Client: The target is a BON domain-containing protein from Pirellulaceae: MIPNPTIDDICRKIETSVQRVASITELRCTNEDGKFVLHGRASSREEALLAGVAARLVPGVQTISSELKVSRS

The starting nanobody, numbered sequentially along its chain, is: QVQLQQSGGGLVQAGGSLRLSCAASGRTSGIVSNGWFRQAPGKEREFVGGIITLNGYTTYADSVRGRFTISRDDAKATVYLQMNSLKPEDTAVYYCATGEVAPSGGRYIYTWIWGQGTQVTVSS

A model of the two together, with the target as the first chain:
Amino acid sequence: MIPNPTIDDICRKIETSVQRVASITELRCTNEDGKFVLHGRASSREEALLAGVAARLVPGVQTISSELKVSRS
Amino acid sequence: QVQLQQSGGGLVQAGGSLRLSCAASGRTSGIVSNGWFRQAPGKEREFVGGIITLNGYTTYADSVRGRFTISRDDAKATVYLQMNSLKPEDTAVYYCATGEVAPSGGRYIYTWIWGQGTQVTVSS
């Protein structure tokens, strides 16, 4: 099985882009059925929104899905 | 709904500058980001750059970094692409896009809403 370096490279760029603007615990990018998906925990709804938007700005990303959970007390 | 009105394209000599405009109307309060894309003849559409509305963060494709600048006028709901030091390889149809987010089945889906495009032609 040959890895797809383009998908893996895009996910690394997505994670980098998100970490520049948001602090997401256990941040992980996956590609599920051709869609990029964000996983992890954000400290607020505003931070989760910012993460999803930043991920969308990465070259090669047409649509992004977010499964980020908002941690609250 | 958001409608986009693009303007500012045209013909310019290599080394020249152009500023593209993209004005949004309708339900603009839900816009979370703006982006610029381009498509040259026979090529796939490529990302040029984008801006996040909430904090003004910008990012650019490597091919345009240092030459193109995105800015935003919040009062007019308008985003601009300032293109300097233009090269013939910058010739393309340029599309602006606004980013939208919507809930879907326990997830949030982030998508673009597209303008109709404007032609930029850079002659040598």
């Amino acid at each position: 099985m040959i890895p797809n370096p383009t998908i893996d490279d895009i996910c690394r760029k997505i994670e980098t882009s998100v970490q520049r603007v948001a602090s997401i615990t256990e941040l992980r990018c996956t590609n599920e059925d051709g869609k990029f998906v964000l996983h992890g925990r954000a400290s607020s709804r505003e931070e989760a929104l910012l993460a999803g938007v930043a991920a969308r700005l990465v070259p090669g990303v047409q649509t992004i899905s977010s499964e980020l959970k908002v941690s609250r007390s | 709904q958001v409608q986009l009105q693009q303007s500012g394209g045209g013909l310019v000599q290599a080394g020249g500058s152009l500023r593209l405009s993209c004005a949004a109307s309708g339900r603009t309060s839900g816009i979370v980001s703006n982006g610029w894309f381009r498509q040259a003849p026979g090529k796939e559409r490529e990302f040029v750059g984008g801006i996040i509305t909430l904090n003004g963060y910008t990012t650019y494709a490597d091919s345009v970094r240092g030459r193109f600048t995105i800015s935003r006028d919040d009062a007019k709901a308008t985003v601009y692409l300032q293109m300097n030091s233009l090269k013939p390889e910058d010739t393309a149809v340029y599309y602006c896009a606004t980013g939208e987010v919507a809930p879907s089945g326990g997830r949030y889906i982030y998508t673009w809403i597209w303008g109709q495009g404007t032609q930029v032609t850079v002659s040598s």

Consultant: All structures here are computed, so every effect on binding is a prediction rather than a measurement.

Client: What does arginine in place of the binder's Tyr110, in CDR3, do?

Consultant: The starting design, our reference, has no reliable pose, so Tyr110 has no known partners. The mutant scores below it and is just as poorly placed.

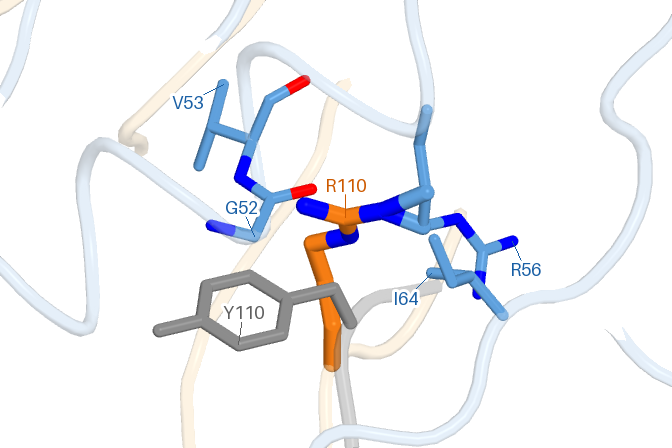
Arginine in place of Tyr110 near the target's Val53 and Arg56, with the old binder overlaid on the new pose (old side chain gray, new orange, target residues blue). These views use one predicted model apiece and draw its polar contacts as dashes; the description keeps to bonds found in a majority of the models.

Client: And isoleucine in place of Tyr110?

Consultant: That is predicted to be deleterious. The pose stays uncertain, leaving no contacts to interpret.

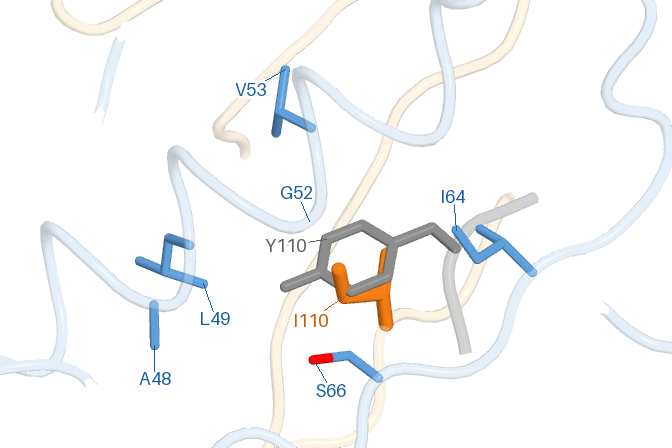
Isoleucine in place of Tyr110, with the target's Leu49, Val53 and Ile64.

Client: What about valine in place of Tyr110?

Consultant: It underperforms in silico. This smaller branched side chain also yields no dependable pose.

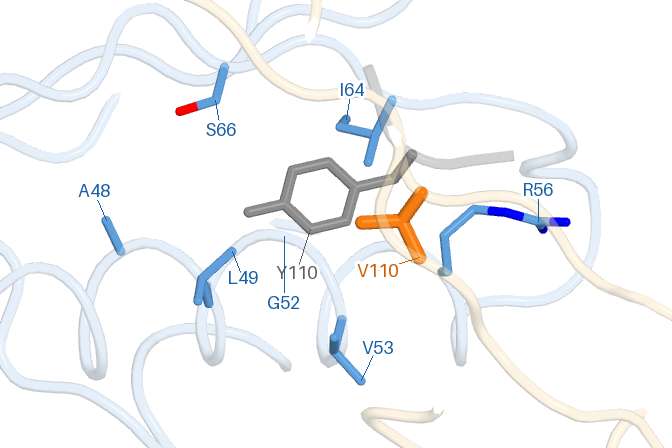
Valine in place of Tyr110, with the target's Leu49, Val53 and Arg56.

Client: Suppose we combine phenylalanine in place of Gly50, in CDR2, with phenylalanine in place of Tyr110?

Consultant: The pair is predicted to be neutral. Placement remains unresolved, the two effects cannot be separated, and neither swap is kept.

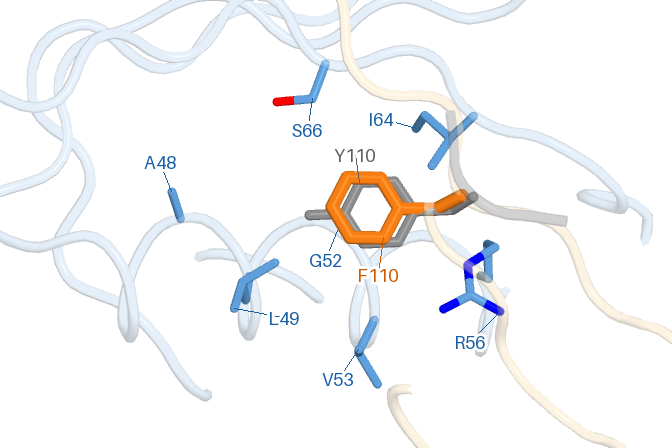
Phenylalanine in place of Tyr110, with the target's Gly52, Val53 and Ile64.

Client: How does glutamine in place of Val32, in CDR1, fare?

Consultant: Val32 likewise has no established contacts. This mutant scores far above the reference and replaces it. A credible pose emerges, with Gln32 against the target's helical Leu49 and Val53. Perhaps the longer side chain reaches that hydrophobic patch while its amide stays in water.

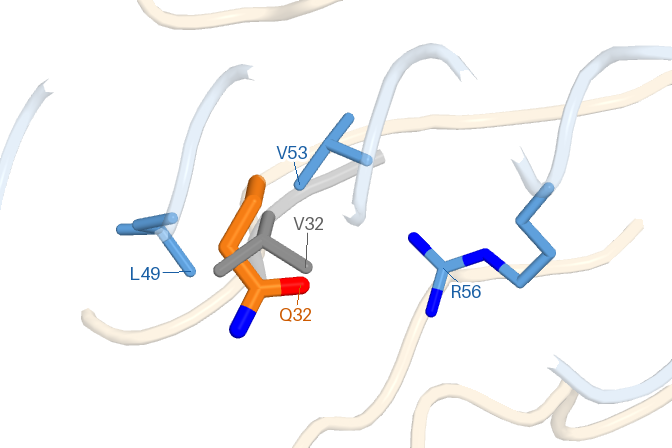
Glutamine in place of Val32, with the target's Leu49, Val53 and Arg56.

Client: With Gln32 present, what about phenylalanine in place of Tyr110?

Consultant: Tyr110 now lies against the target's Leu49, Gly52, Val53, Arg56, Ile64 and Ser66, and makes a backbone-to-backbone hydrogen bond with Ile64. The swap is predicted to be deleterious. Phenylalanine keeps all those contacts, so the missing hydroxyl seems to matter in a way they do not reveal.

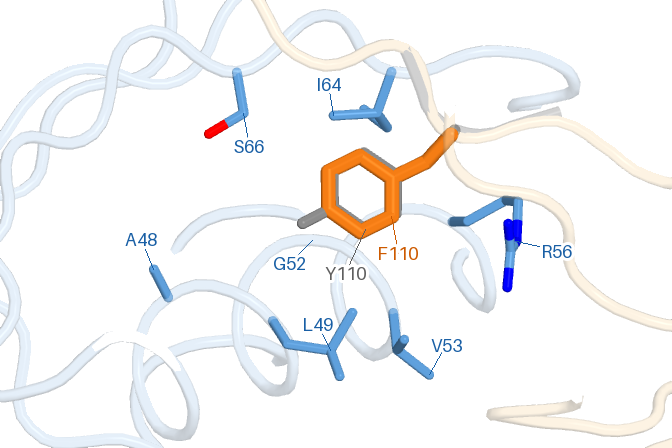
Phenylalanine in place of Tyr110, with the target's Leu49, Arg56, Ile64 and Ser66.

Client: What happens with lysine in place of Asn34, in CDR1?

Consultant: Asn34 only grazes the target's Leu57. The mutant scores far below the reference. Lys34 finds no lasting partner, Gln32 leaves the target's Leu49 and Val53, and framework Phe47 leaves the target's Pro59. A long, positive side chain may disturb the surrounding binder surface.

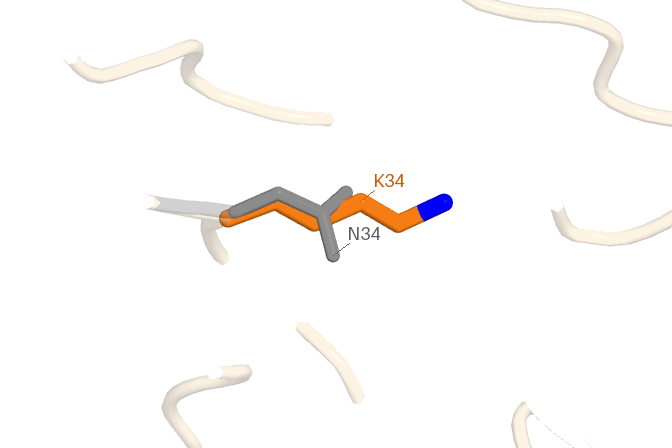
Lysine in place of Asn34, with the old binder overlaid on the new pose and no target residue near enough to draw.

Client: And glutamine in place of Arg107, in CDR3?

Consultant: Arg107 forms salt bridges with the target's Glu32 and Glu67 and rests against Val37, Ser66 and Glu67. The swap is predicted to be strongly deleterious. The pose becomes unreliable, plausibly because a neutral amide cannot replace those ionic interactions.

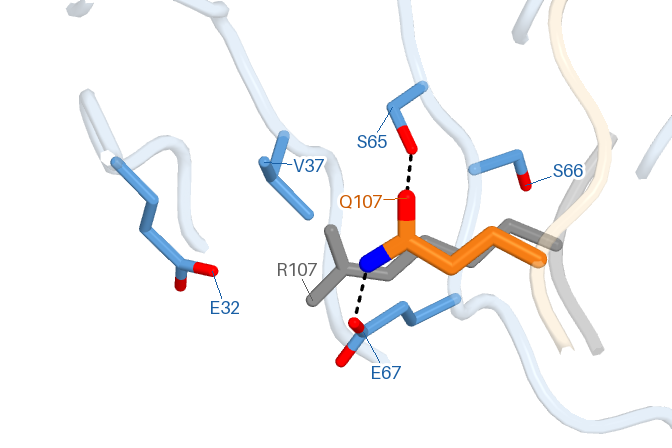
Glutamine in place of Arg107, with the target's Glu32, Val37 and Glu67.

Client: What about lysine in place of Arg107, keeping the charge?

Consultant: It underperforms badly in silico and also loses the pose. Charge alone appears insufficient: arginine's broad guanidinium group may be needed to span both glutamates.

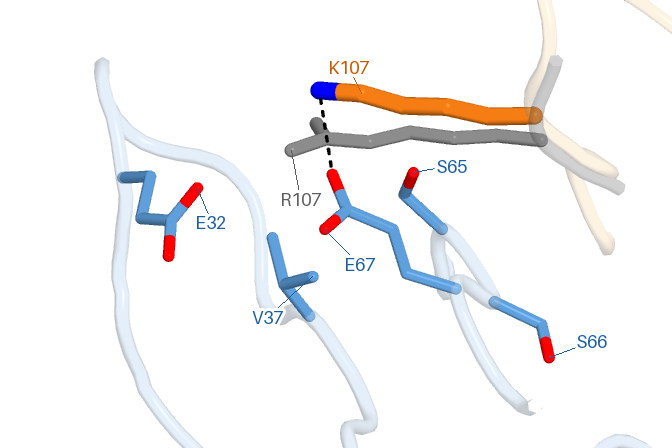
Lysine in place of Arg107, with the target's Glu32, Ser66 and Glu67.

Client: How about methionine in place of Tyr110?

Consultant: Tyrosine sits between the target's helix and its Ile64 strand. Methionine scores far below it, with no trustworthy pose. A flexible chain probably fills that space less well than a flat ring.

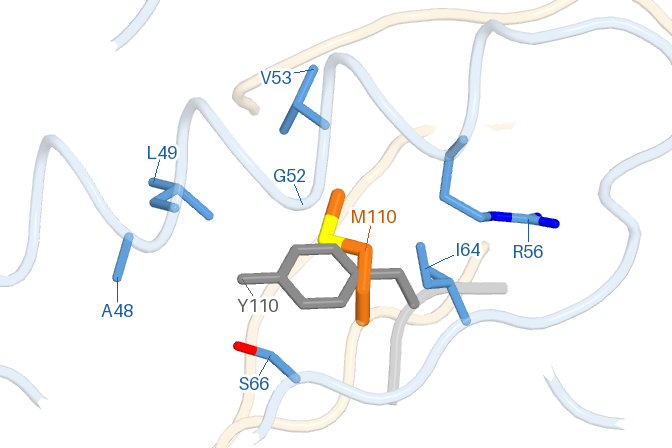
Methionine in place of Tyr110, with the target's Leu49, Val53 and Ile64.

Client: And lysine in place of Tyr110?

Consultant: The predicted effect is severely deleterious, and the binder loses its defined position. Lysine lacks the ring and would bring positive charge into a largely hydrophobic site beside the target's Arg56.

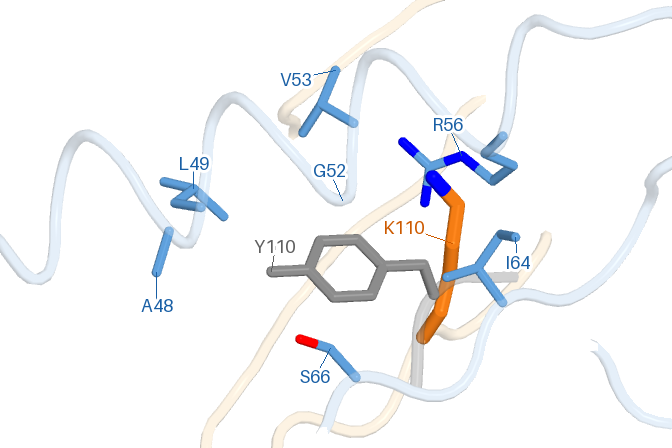
Lysine in place of Tyr110, overlaid on the earlier design's pose, with the target's Val53, Arg56 and Ile64.

Client: What does tyrosine in place of Asn55, in CDR2, do?

Consultant: Asn55 just brushes the target's Leu50. The swap is predicted to be neutral, so the reference stands. Tyr55 packs against Leu50, and the binder's Ser33 gains the target's Leu57. However, Ser33 loses its hydrogen bond to the target's Arg56, and Gln32 slips off Leu49 and Val53. Gains and losses may cancel.

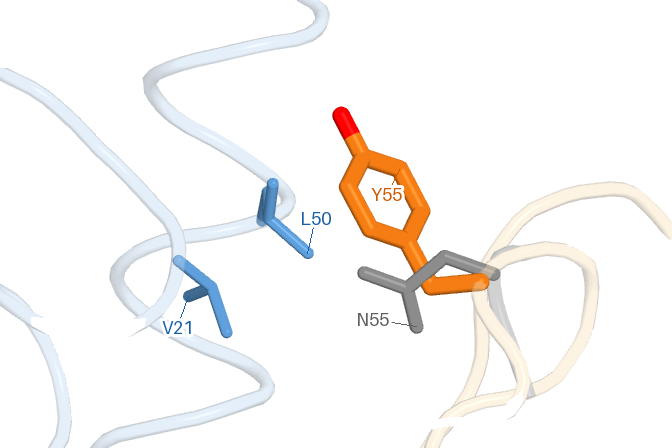
Tyrosine in place of Asn55, with the target's Val21 and Leu50.

Client: And arginine in place of Asn55?

Consultant: That scores far below the reference. Arg55 contacts the target's Leu50 and forms a salt bridge with its Glu47, so the contacts do not explain the drop. An added salt bridge is no guarantee of improvement.

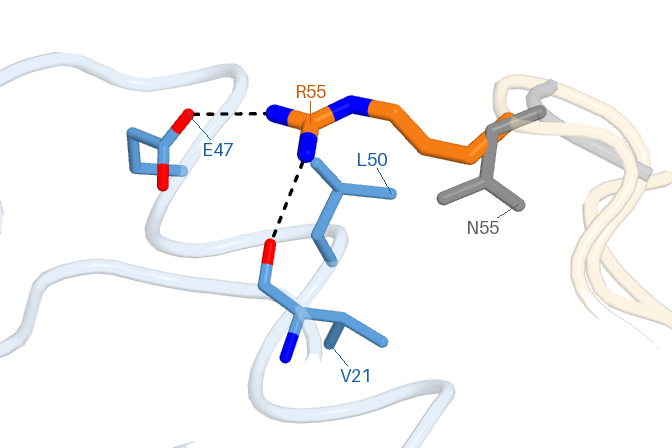
Arginine in place of Asn55, with the target's Val21, Glu47 and Leu50.

Client: What about tryptophan in place of Tyr110?

Consultant: Exchanging the ring between helix and strand is predicted to be highly deleterious. No convincing pose remains. Tryptophan may be too bulky, which suggests the site selects for shape as well as aromatic character.

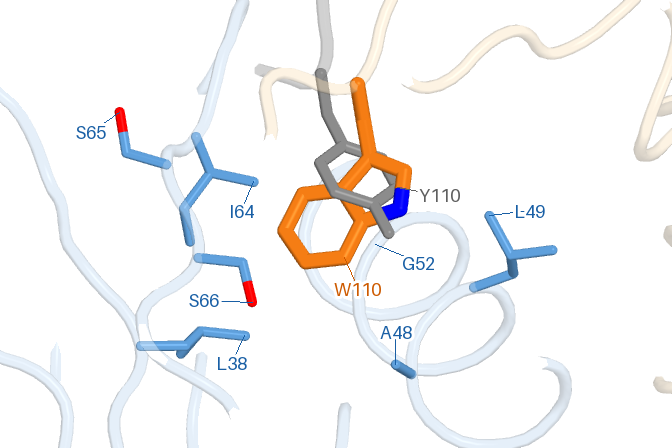
Tryptophan in place of Tyr110, with the target's Leu49, Gly52 and Ile64.

Client: How does serine in place of Gly99, in CDR3, fare?

Consultant: Gly99 has marginal contact with the target's Arg56. The mutant underperforms in silico. Ser99 skims Val53 instead, and the binder's Ile31 gains the target's Glu46, Leu49 and Leu50, while Gln32 loses its packing and Ser33 its hydrogen bond to Arg56. Even a small side chain here may displace CDR1.

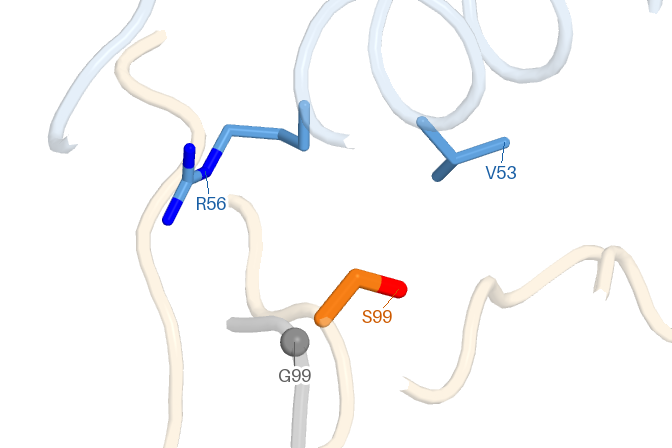
Serine in place of Gly99, with the target's Val53 and Arg56.

Client: And tyrosine in place of Thr111, also in CDR3?

Consultant: Thr111 makes a backbone hydrogen bond to the target's Arg56 and leans on its Thr63. The mutant scores below the reference. The hydrogen bond survives but the Thr63 contact goes, suggesting that compact threonine fits this loop better.

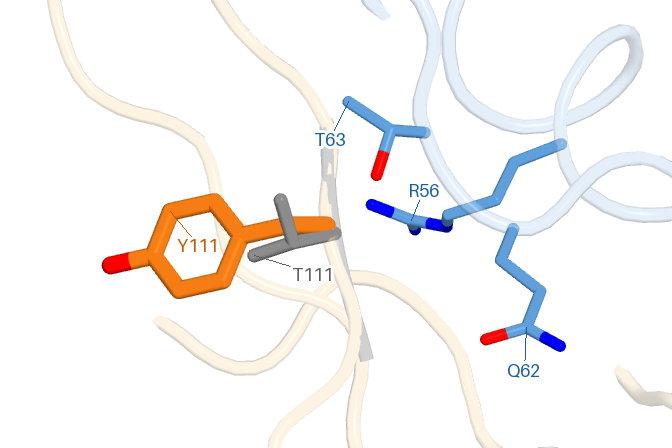
Tyrosine in place of Thr111, with the target's Arg56, Gln62 and Thr63.

Client: What about tryptophan in place of Tyr57, in CDR2, with phenylalanine in place of Ile109, in CDR3?

Consultant: Tyr57 lies against the target's Arg20 and Val21, and Ile109 against its Ser65. Together the swaps are predicted to be strongly deleterious. Trp57 gives up both partners and only grazes the target's Leu57, while Phe109 keeps Ser65. The binder's Ile52 also loses the target's Ala54, and Arg107 loses Ser66. Extra bulk may shift the interface, but neither swap can be blamed individually.

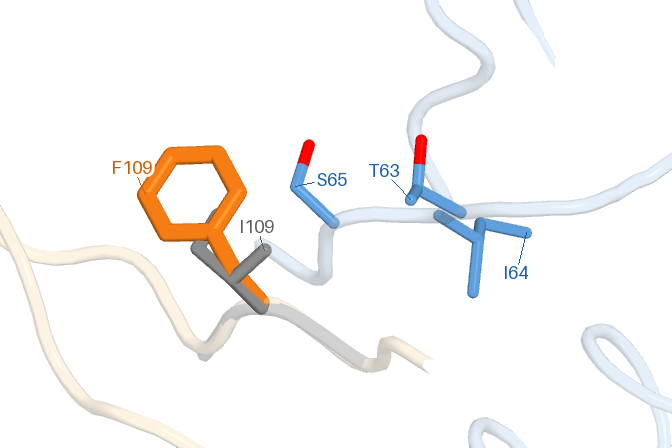
Phenylalanine in place of Ile109, with the target's Thr63, Ile64 and Ser65.

Client: And aspartate in place of Asn34, with isoleucine in place of Leu54, in CDR2?

Consultant: Asn34 lightly touches the target's Leu57, and Leu54 has no consistent partner. The pair outperforms the reference in silico, and both swaps are kept. Asp34 makes no stable target contact, and Ile54 only brushes the target's Leu50. The binder's Ile31 settles on Glu46, Leu49 and Leu50 as Gln32 releases Leu49 and Val53. A similar shift accompanied Ser99, so it cannot alone explain the gain. Negative charge might suit position 34, given the lysine result, but neither swap is isolated.

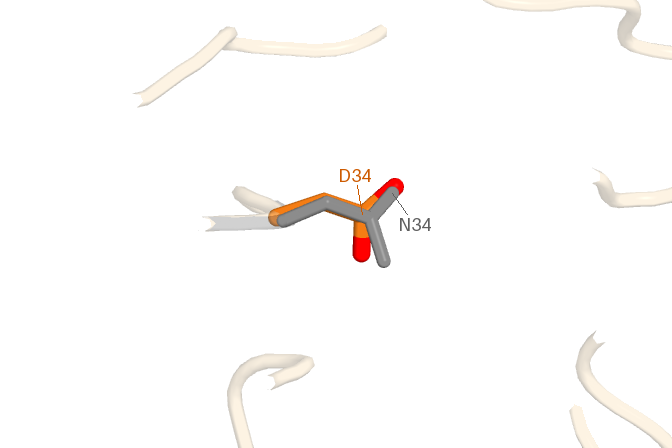
Aspartate in place of Asn34, with no target residue near enough to draw.

Client: Which design is best overall?

Consultant: The one carrying Gln32, Asp34 and Ile54, which scores far above the start and has a confidently predicted interface: QVQLQQSGGGLVQAGGSLRLSCAASGRTSGIQSDGWFRQAPGKEREFVGGIITINGYTTYADSVRGRFTISRDDAKATVYLQMNSLKPEDTAVYYCATGEVAPSGGRYIYTWIWGQGTQVTVSS

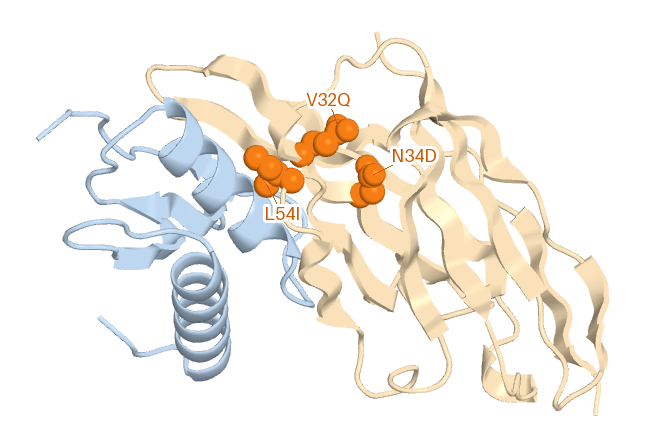
The whole final complex, with the target pale blue, the binder pale orange and side chains that differ from the start as orange spheres.

Client: So what does this target want from a binder?

Consultant: The predictions favor a CDR3 running along the target's strand, with backbone hydrogen bonds from Tyr108 to Ser66 and from Tyr110 to Ile64. They favor tyrosine at 110 between helix and strand, arginine at 107 for the target's Glu32 and Glu67, compact threonine at 111 and glycine at 99.

The target's helical face, from Leu49 to Leu57, is covered by the binder's hydrophobic Ile31, Phe47, Ile52 and Trp112. Hydrogen bonds link the binder's Ser33, Tyr57 and Tyr108 to the target's Arg56, Arg20 and Arg45, respectively. Glutamine at 32 is favored although its direct contacts do not persist, and Asp34 and Ile54 are supported only as a pair.

The predictions argue against replacing Arg107 or Tyr110 even with close relatives, putting lysine at 34 or arginine at 55, and enlarging positions 57 and 109 together.